The starting design is a 64-residue minibinder whose three helices lie against a stress responsive alpha/beta barrel protein from Bacteroidia.

Target sequence: MIKHIVLFKFKEDLPAAEKKSKSEKIKAELEGLINKVETLRKMEVGININPDEDYDLSLVSEFDNMEGLKAYAVHPDHVKAGAGIREILEKRACVDYEV

Starting design: GEELSEEEREMKAMMVEEAIEFLDFGKKRYKGDEEAKEFFEEMKEMVKNMSLEELRDFLDIIFI

The two are predicted to dock like this:
């Protein structure tokens, strides 16, 4: 089993109300991939509630193996969702590990 | 830009090749899905015409 975890920080100039609405839309879109990507075993998107922390969203996902992760990465619906996120993204951090 | 150094042109060529390889993997993985096939073919043409910055953004997407 592979855990794929990503943290997202939105651009500094994004207004707080827009951060909130984009976070909710991104959460719904990414979590919806569970119904579209057959190799995606688990998907959870968390919205940061702690104003003292810098990152805005987390993505926690699970796959059987690295081939399953690659199939997710290249899936058209994932690529489309990613393009929307990238437009407002300042930075991300990612880790992949076995469980 | 249109005024890329030799180093930047080489980097861009490597990034285009990496993007094409990723998209060809997708085309094989989702063989039989006609909509996916069209998406991958369109993306392969798009990446050939992207700027260096656009290519970097595209490759960053695949790790979301």
């Amino acid at each position: 089993m592979i855990k794929h975890i990503v943290l997202f920080k939105f651009k500094e100039d994004l207004p707080a109300a827009e951060k909130k609405s984009k976070s909710e839309k991104i959460k719904a879109e990414l979590e919806g991939l569970i119904n579209k990507v057959e190799t995606l075993r688990k998907m959870e998107v968390g919205i940061n509630i702690n104003p003292d922390e810098d990152y805005d969203l987390s993505l926690v996902s699970e796959f059987d193996n690295m081939e399953g992760l690659k199939a997710y990465a290249v899936h058209p619906d994932h690529v489309k969702a990613g393009a929307g996120i990238r437009e407002i993204l300042e930075k991300r951090a990612c880790v992949d590990y076995e469980v | 830009g249109e005024e890329l150094s030799e180093e930047e042109r080489e980097m861009k060529a490597m990034m285009v090749e990496e993007a094409i390889e990723f998209l060809d993997f997708g085309k094989k993985r989702y063989k039989g899905d006609e909509e996916a096939k069209e998406f991958f073919e369109e993306m392969k043409e798009m990446v050939k015409n992207m700027s260096l910055e656009e290519l970097r953004d595209f490759l960053d997407i695949i790790f979301i």

The binder's first two helices gather F22, F25, Y30, F39 and F40 around the helical stretch from target K70 to K80. Its third helix runs past target G82 and R86, bringing the terminal I64 to target F8 on the sheet. All structures and outcomes here are computed predictions, plausible but untested by experiment. Each step alters the parent sequence, meaning the best design so far.

Step 1 makes the changes F40->Y and I64->S, and predicted affinity rises. Y40 still rests on target P76 and adds a hydrogen bond to the backbone of target V74. S64 leaves target H78, G82 and I85 for strand residues, touching target V6 and hydrogen bonding to target R92 and, through its backbone, target H4. Either new hydroxyl may help by finding a polar partner, and both changes are kept.

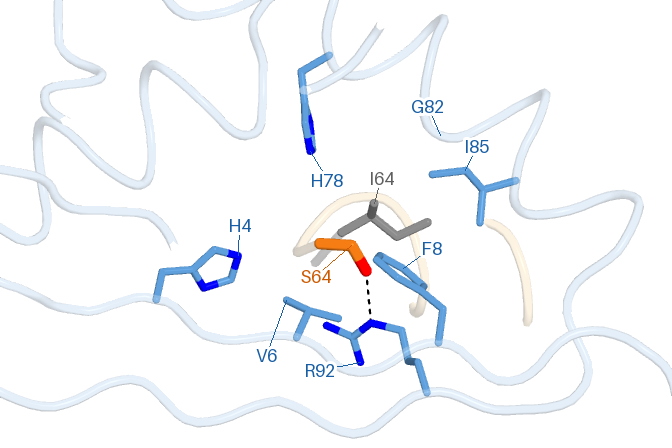
I64->S near target H4, F8 and R92, with the old side chain gray, the new one orange and target residues blue. These views use one predicted model apiece and draw its polar contacts as dashes; the description keeps to bonds found in a majority of the models.

With R29->K and D60->P in step 2, predicted binding is greatly reduced. K29 still touches target A71 but loses arginine's salt bridge to target E38, while P60 gives up the bridge to target R92. Proline, lacking a backbone NH, may also distort the third helix.

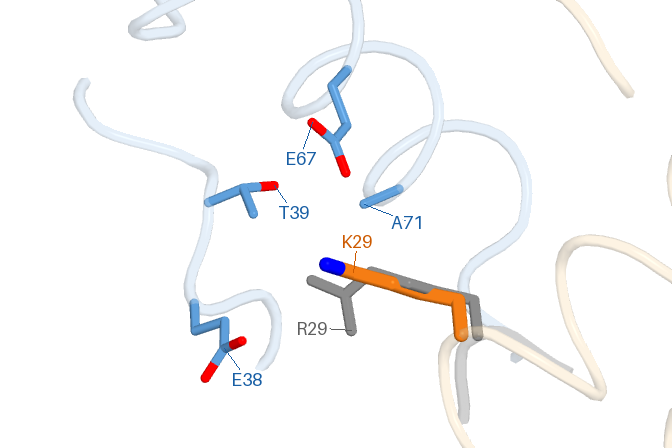
R29->K beside target E38 and A71.

Step 3, M50->I with E54->I, scores below the parent sequence. Neither position, in the loop or the third helix, does more than graze target R86 before or after. Binder D60 loses its hold on target R92, suggesting an indirect effect on how the helix sits.

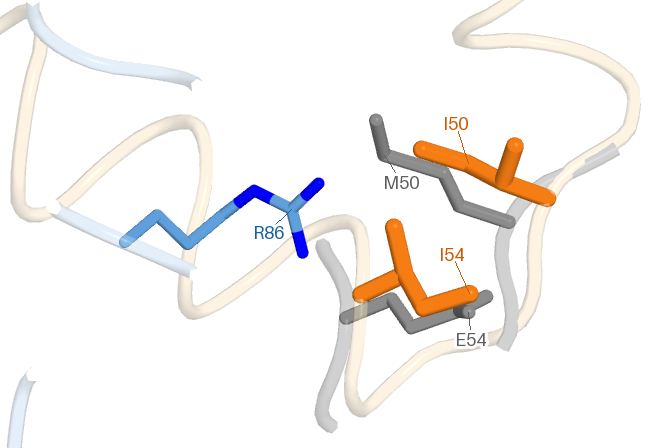
E54->I and M50->I with target R86.

In step 4, F39->Q and S64->T make predicted affinity fall sharply. Q39 hydrogen bonds to the backbone of target P76 but no longer covers target V79 and K80 as the ring did. T64 keeps its bonds to target H4 and R92, yet loses target Y72, V6 and F8. One new hydrogen bond apparently cannot repay these losses.

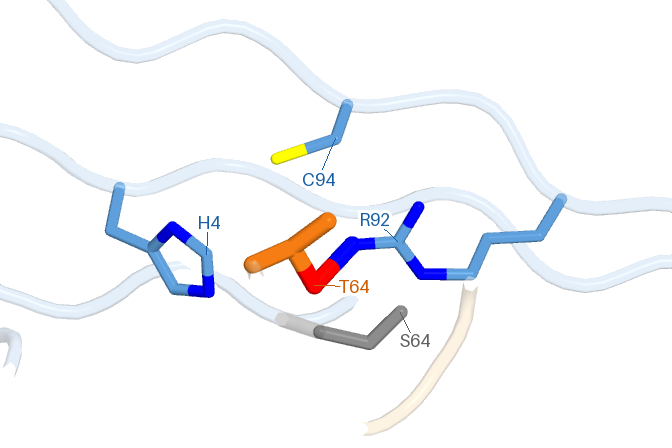
S64->T near target H4, R92 and C94, with the old binder laid onto the new pose.

Step 5 combines Y30->I with F58->Y and scores far below the parent sequence. Y30 had bonded to the backbone of target A71 and leaned on target V74 and H75, whereas the shorter, nonpolar isoleucine makes no lasting contact. Position 58 remains marginal, and the whole binder shifts, perhaps for want of its tyrosine anchor.

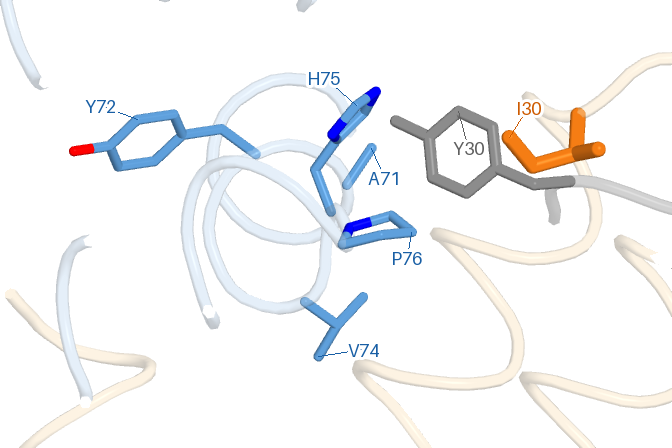
Y30->I beside target A71, V74 and H75.

After Y30->W and F63->Y in step 6, predicted binding is reduced. W30 preserves the bond to target A71 and reaches further, to target V37 and E38, while Y63 keeps its backbone bond to target R92. These contacts do not explain the decline, although binder D60 does lose its salt bridge.

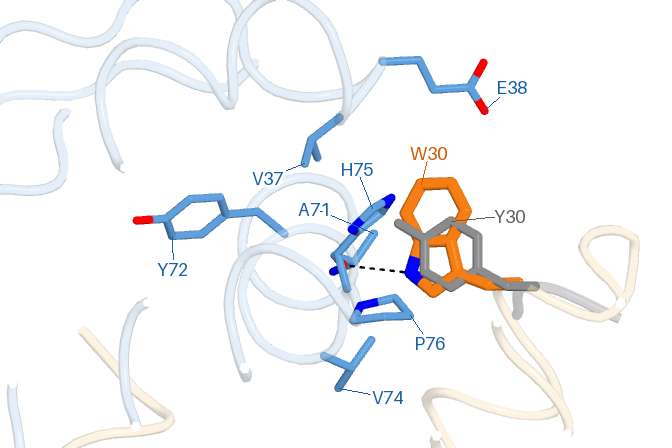
Y30->W among target V37, E38, A71 and H75.

Step 7 introduces F39->M and Y40->F, and predicted affinity falls steeply. Methionine touches the same target residues as F39, though a flexible chain may fit them less snugly than a ring. F40 lacks the hydroxyl that bonded to target V74. Either change in the second helix could be responsible.

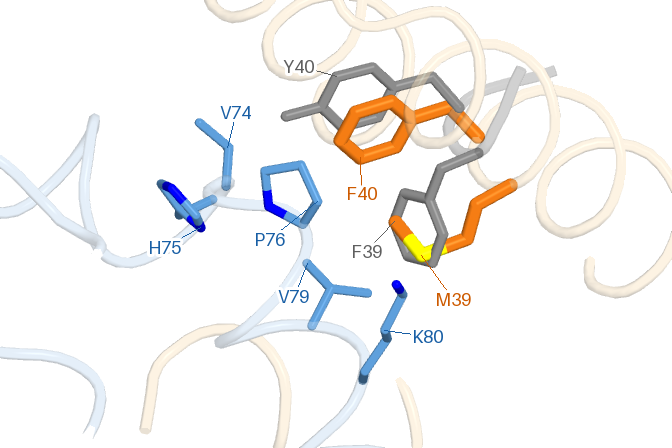
F39->M and Y40->F over target V74, P76, V79 and K80.

For Y30->M and Y40->L, in step 8, predicted binding is much reduced. The binder cannot be placed reliably, so its new contacts are unknown. Neither replacement can reproduce the tyrosine hydrogen bonds to the target backbone at A71 and V74, which is a likely cause.

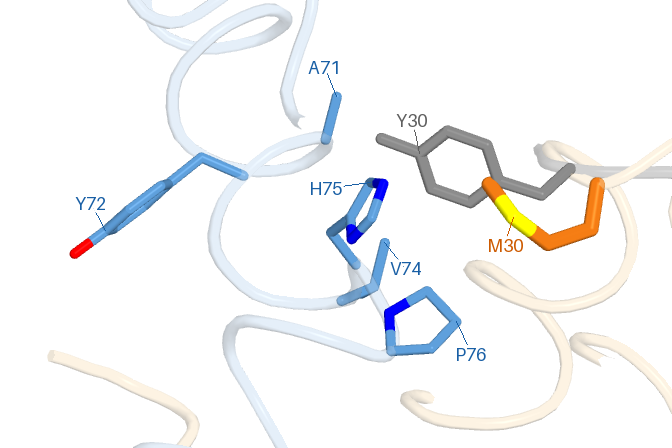
Y30->M near target A71, V74 and H75, with the variant laid onto the earlier design's pose.

Step 9 pairs F22->L with G26->I and scores far below the parent sequence. Again no dependable placement emerges. F22 had covered target A73, V74 and V79, with G26 just brushing target V74. A branched side chain in place of glycine may crowd the first helix away from that surface.

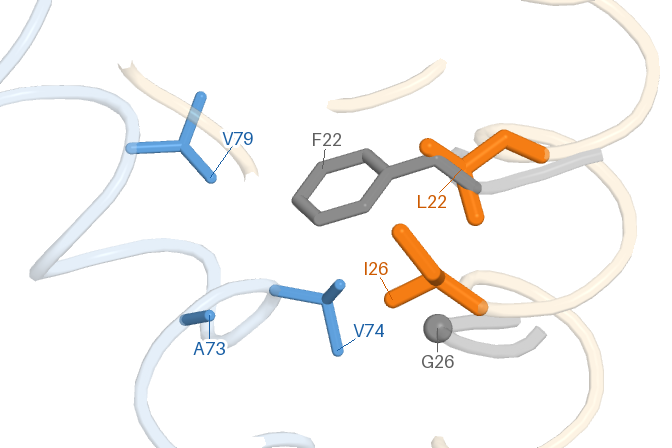
F22->L and G26->I with target A73, V74 and V79.

When step 10 brings in D60->Y and S64->Y, predicted affinity falls. Y60 lies against target R92 but has no charge to pair with it. Y64 spreads over target G82, I85, R86 and L89, giving up serine's hydrogen bond to target R92. The wider coverage seems not to compensate for these polar interactions.

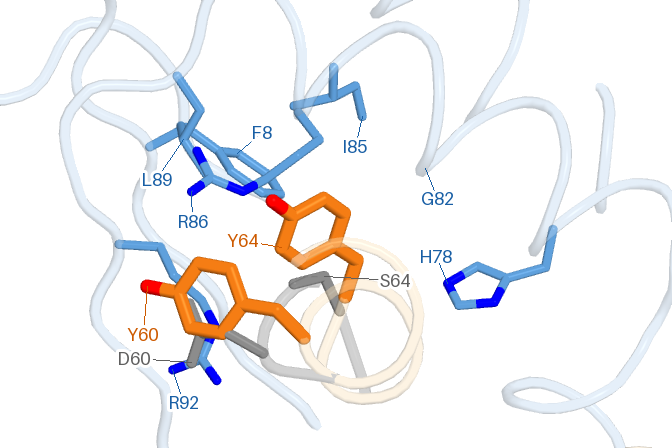
S64->Y and D60->Y among target F8, I85, L89 and R92.

Step 12's numbering aside, the next pair is step 11, F39->W and Y40->Q, and predicted binding is greatly reduced. No trustworthy pose is available to interpret. Tryptophan may be too bulky for the site on target P76, V79 and K80, and glutamine may not reach the backbone of target V74 as tyrosine did.

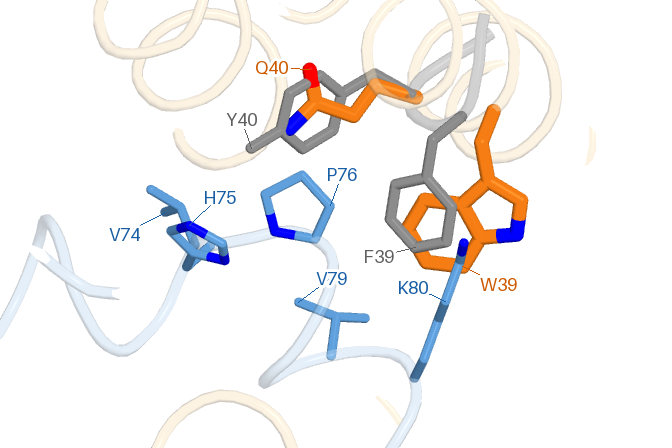
F39->W and Y40->Q with target V74, P76 and K80.

In step 12, I61->L with S64->T scores below the parent sequence. L61 stays on target G82 and R86 but leaves I85. T64 loses target V6 and the hydrogen bond to target R92, from which binder D60 also detaches. Threonine's extra methyl may fit poorly here, though it is never tested alone.

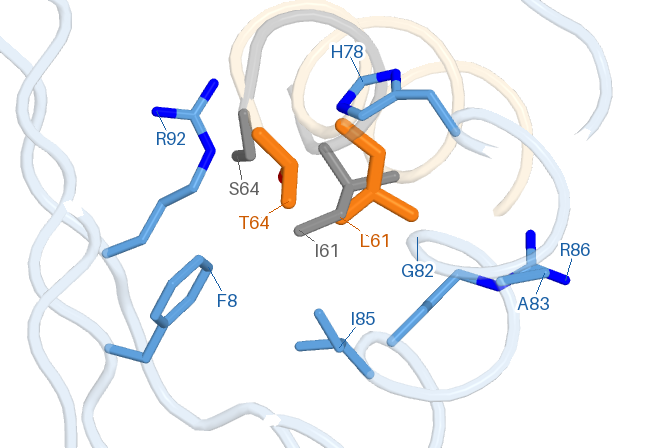
S64->T and I61->L near target F8, G82, I85 and R92.

Step 13 makes I61->V and F63->N, and predicted binding is improved. V61 retains target G82 and R86, N63 retains the backbone bond to target R92, and binder F58 settles against target R86 as binder D57 leaves it. The contacts offer little explanation, but asparagine may suit a position where the ring had no steady packing partner. Both changes enter the parent sequence.

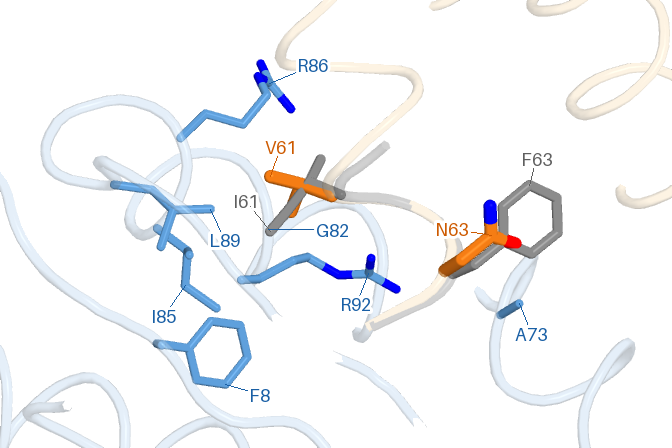
I61->V and F63->N near target G82, R86 and R92.

With F22->M and M43->E in step 14, predicted affinity rises. M22 keeps only target V74, releasing A73 and V79. Target V79, which M43 had merely grazed, is now met by binder E43 and I62. This repacking may outweigh the loss of the salt bridge from binder D60, and both changes are carried forward.

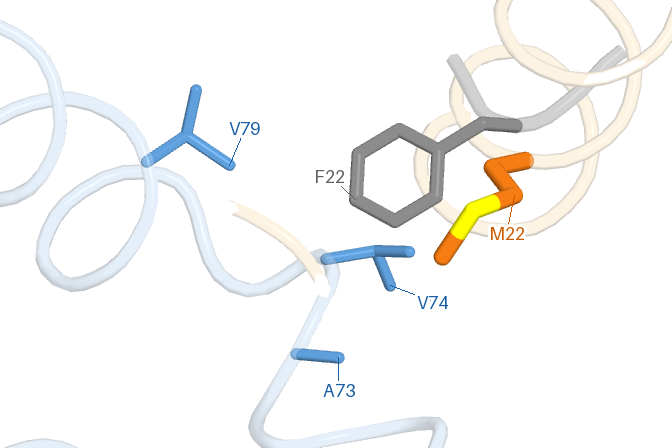
F22->M beside target A73, V74 and V79.

Step 15, A13->K with D57->N, leaves predicted binding essentially unchanged. Position 13 stays clear of the target. N57 adds a hydrogen bond to the backbone of target R86 and touches target L89, to no evident benefit, so neither change is kept.

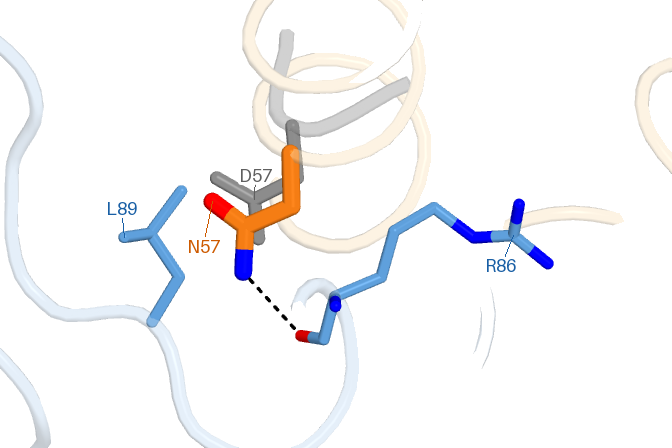
D57->N beside target R86 and L89.

In step 16, M22->F and S64->I restore two starting residues, and predicted affinity falls. F22 regains target A73 and V79, while binder I62 loses the latter. I64 reaches target H78 and I85 but forfeits target V6 and the hydrogen bond to target R92, consistent with a preference for serine.

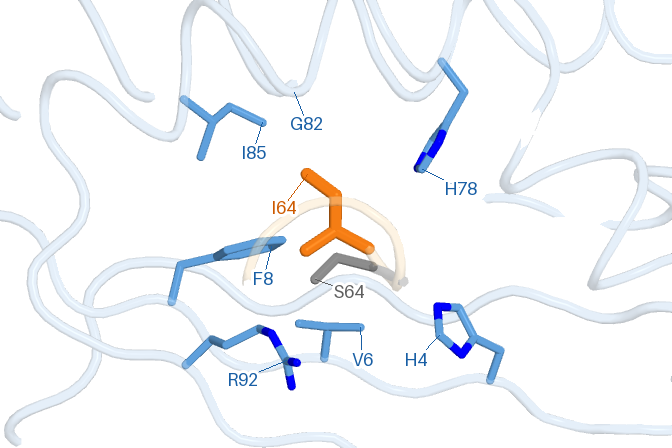
S64->I among target V6, F8, I85 and R92.

Under R29->L and I62->A in step 17, predicted binding is reduced. Leucine still touches target A71 but cannot pair with target E38, and alanine no longer reaches target V79. The lost charge and the lost packing may both contribute.

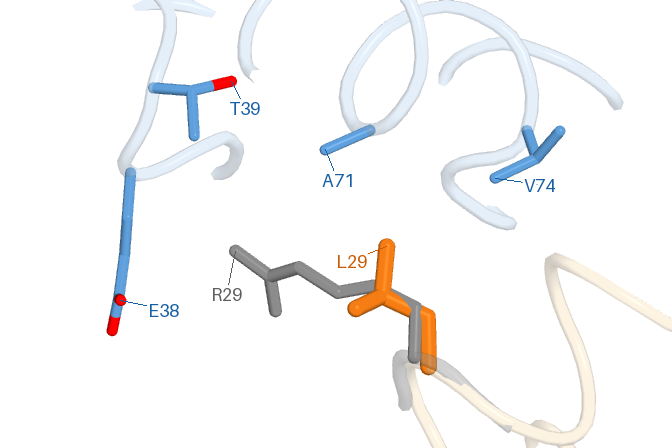
R29->L beside target E38 and A71.

Step 18 tries M15->F and S51->T and scores about level with the parent sequence. Neither site, in the first helix or the loop, has a lasting target contact before or after, which probably explains the indifference. The parent sequence stands.

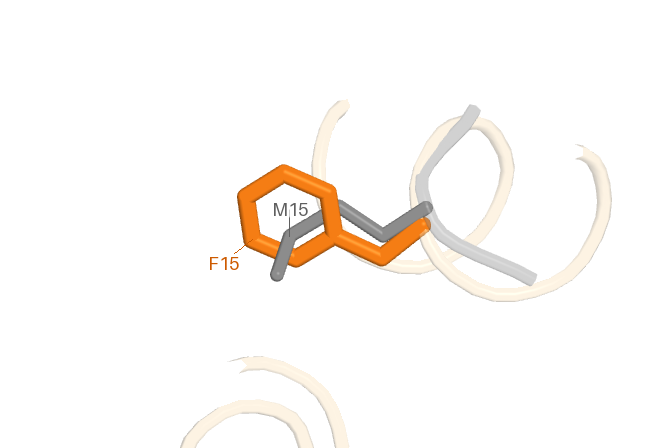
M15->F, with no target residue close enough to be drawn.

The best design is therefore that of step 14, carrying F22->M, F40->Y, M43->E, I61->V, F63->N and I64->S. It scores far above the start, and its interface is modelled with confidence.

Final design: GEELSEEEREMKAMMVEEAIEMLDFGKKRYKGDEEAKEFYEEEKEMVKNMSLEELRDFLDVINS

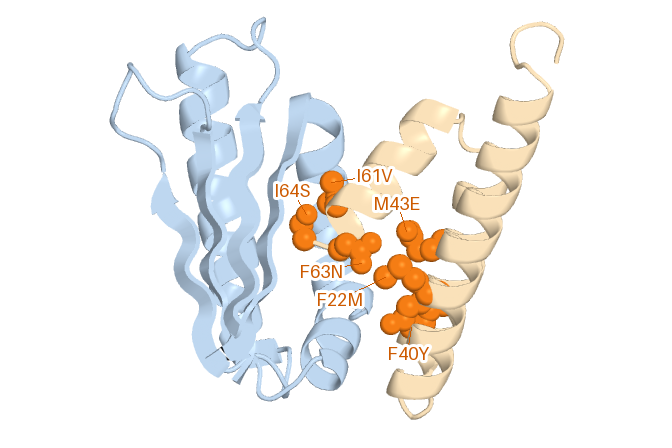
The whole final complex, with the target pale blue, the binder pale orange and side chains that differ from the start as orange spheres.

Because the changes come in pairs, preferences at single positions are inferences. Along target A71 to K80, the predictions favor aromatic binder residues: tyrosines at 30 and 40 that both pack and hydrogen bond to the target backbone, and phenylalanine at 39. Around these, they favor arginine at 29 opposite target E38, M22 alongside the untested F25 on target V74, and E43 and I62 on target V79.

Toward the binder's C-terminus, they favor a compact valine at 61 against target G82 and R86, with small polar residues near target R92: aspartate at 60, asparagine at 63 and serine at 64. They disfavor replacing the aromatic anchors, removing R29, adding bulk at 26 or 64, and placing proline in the third helix.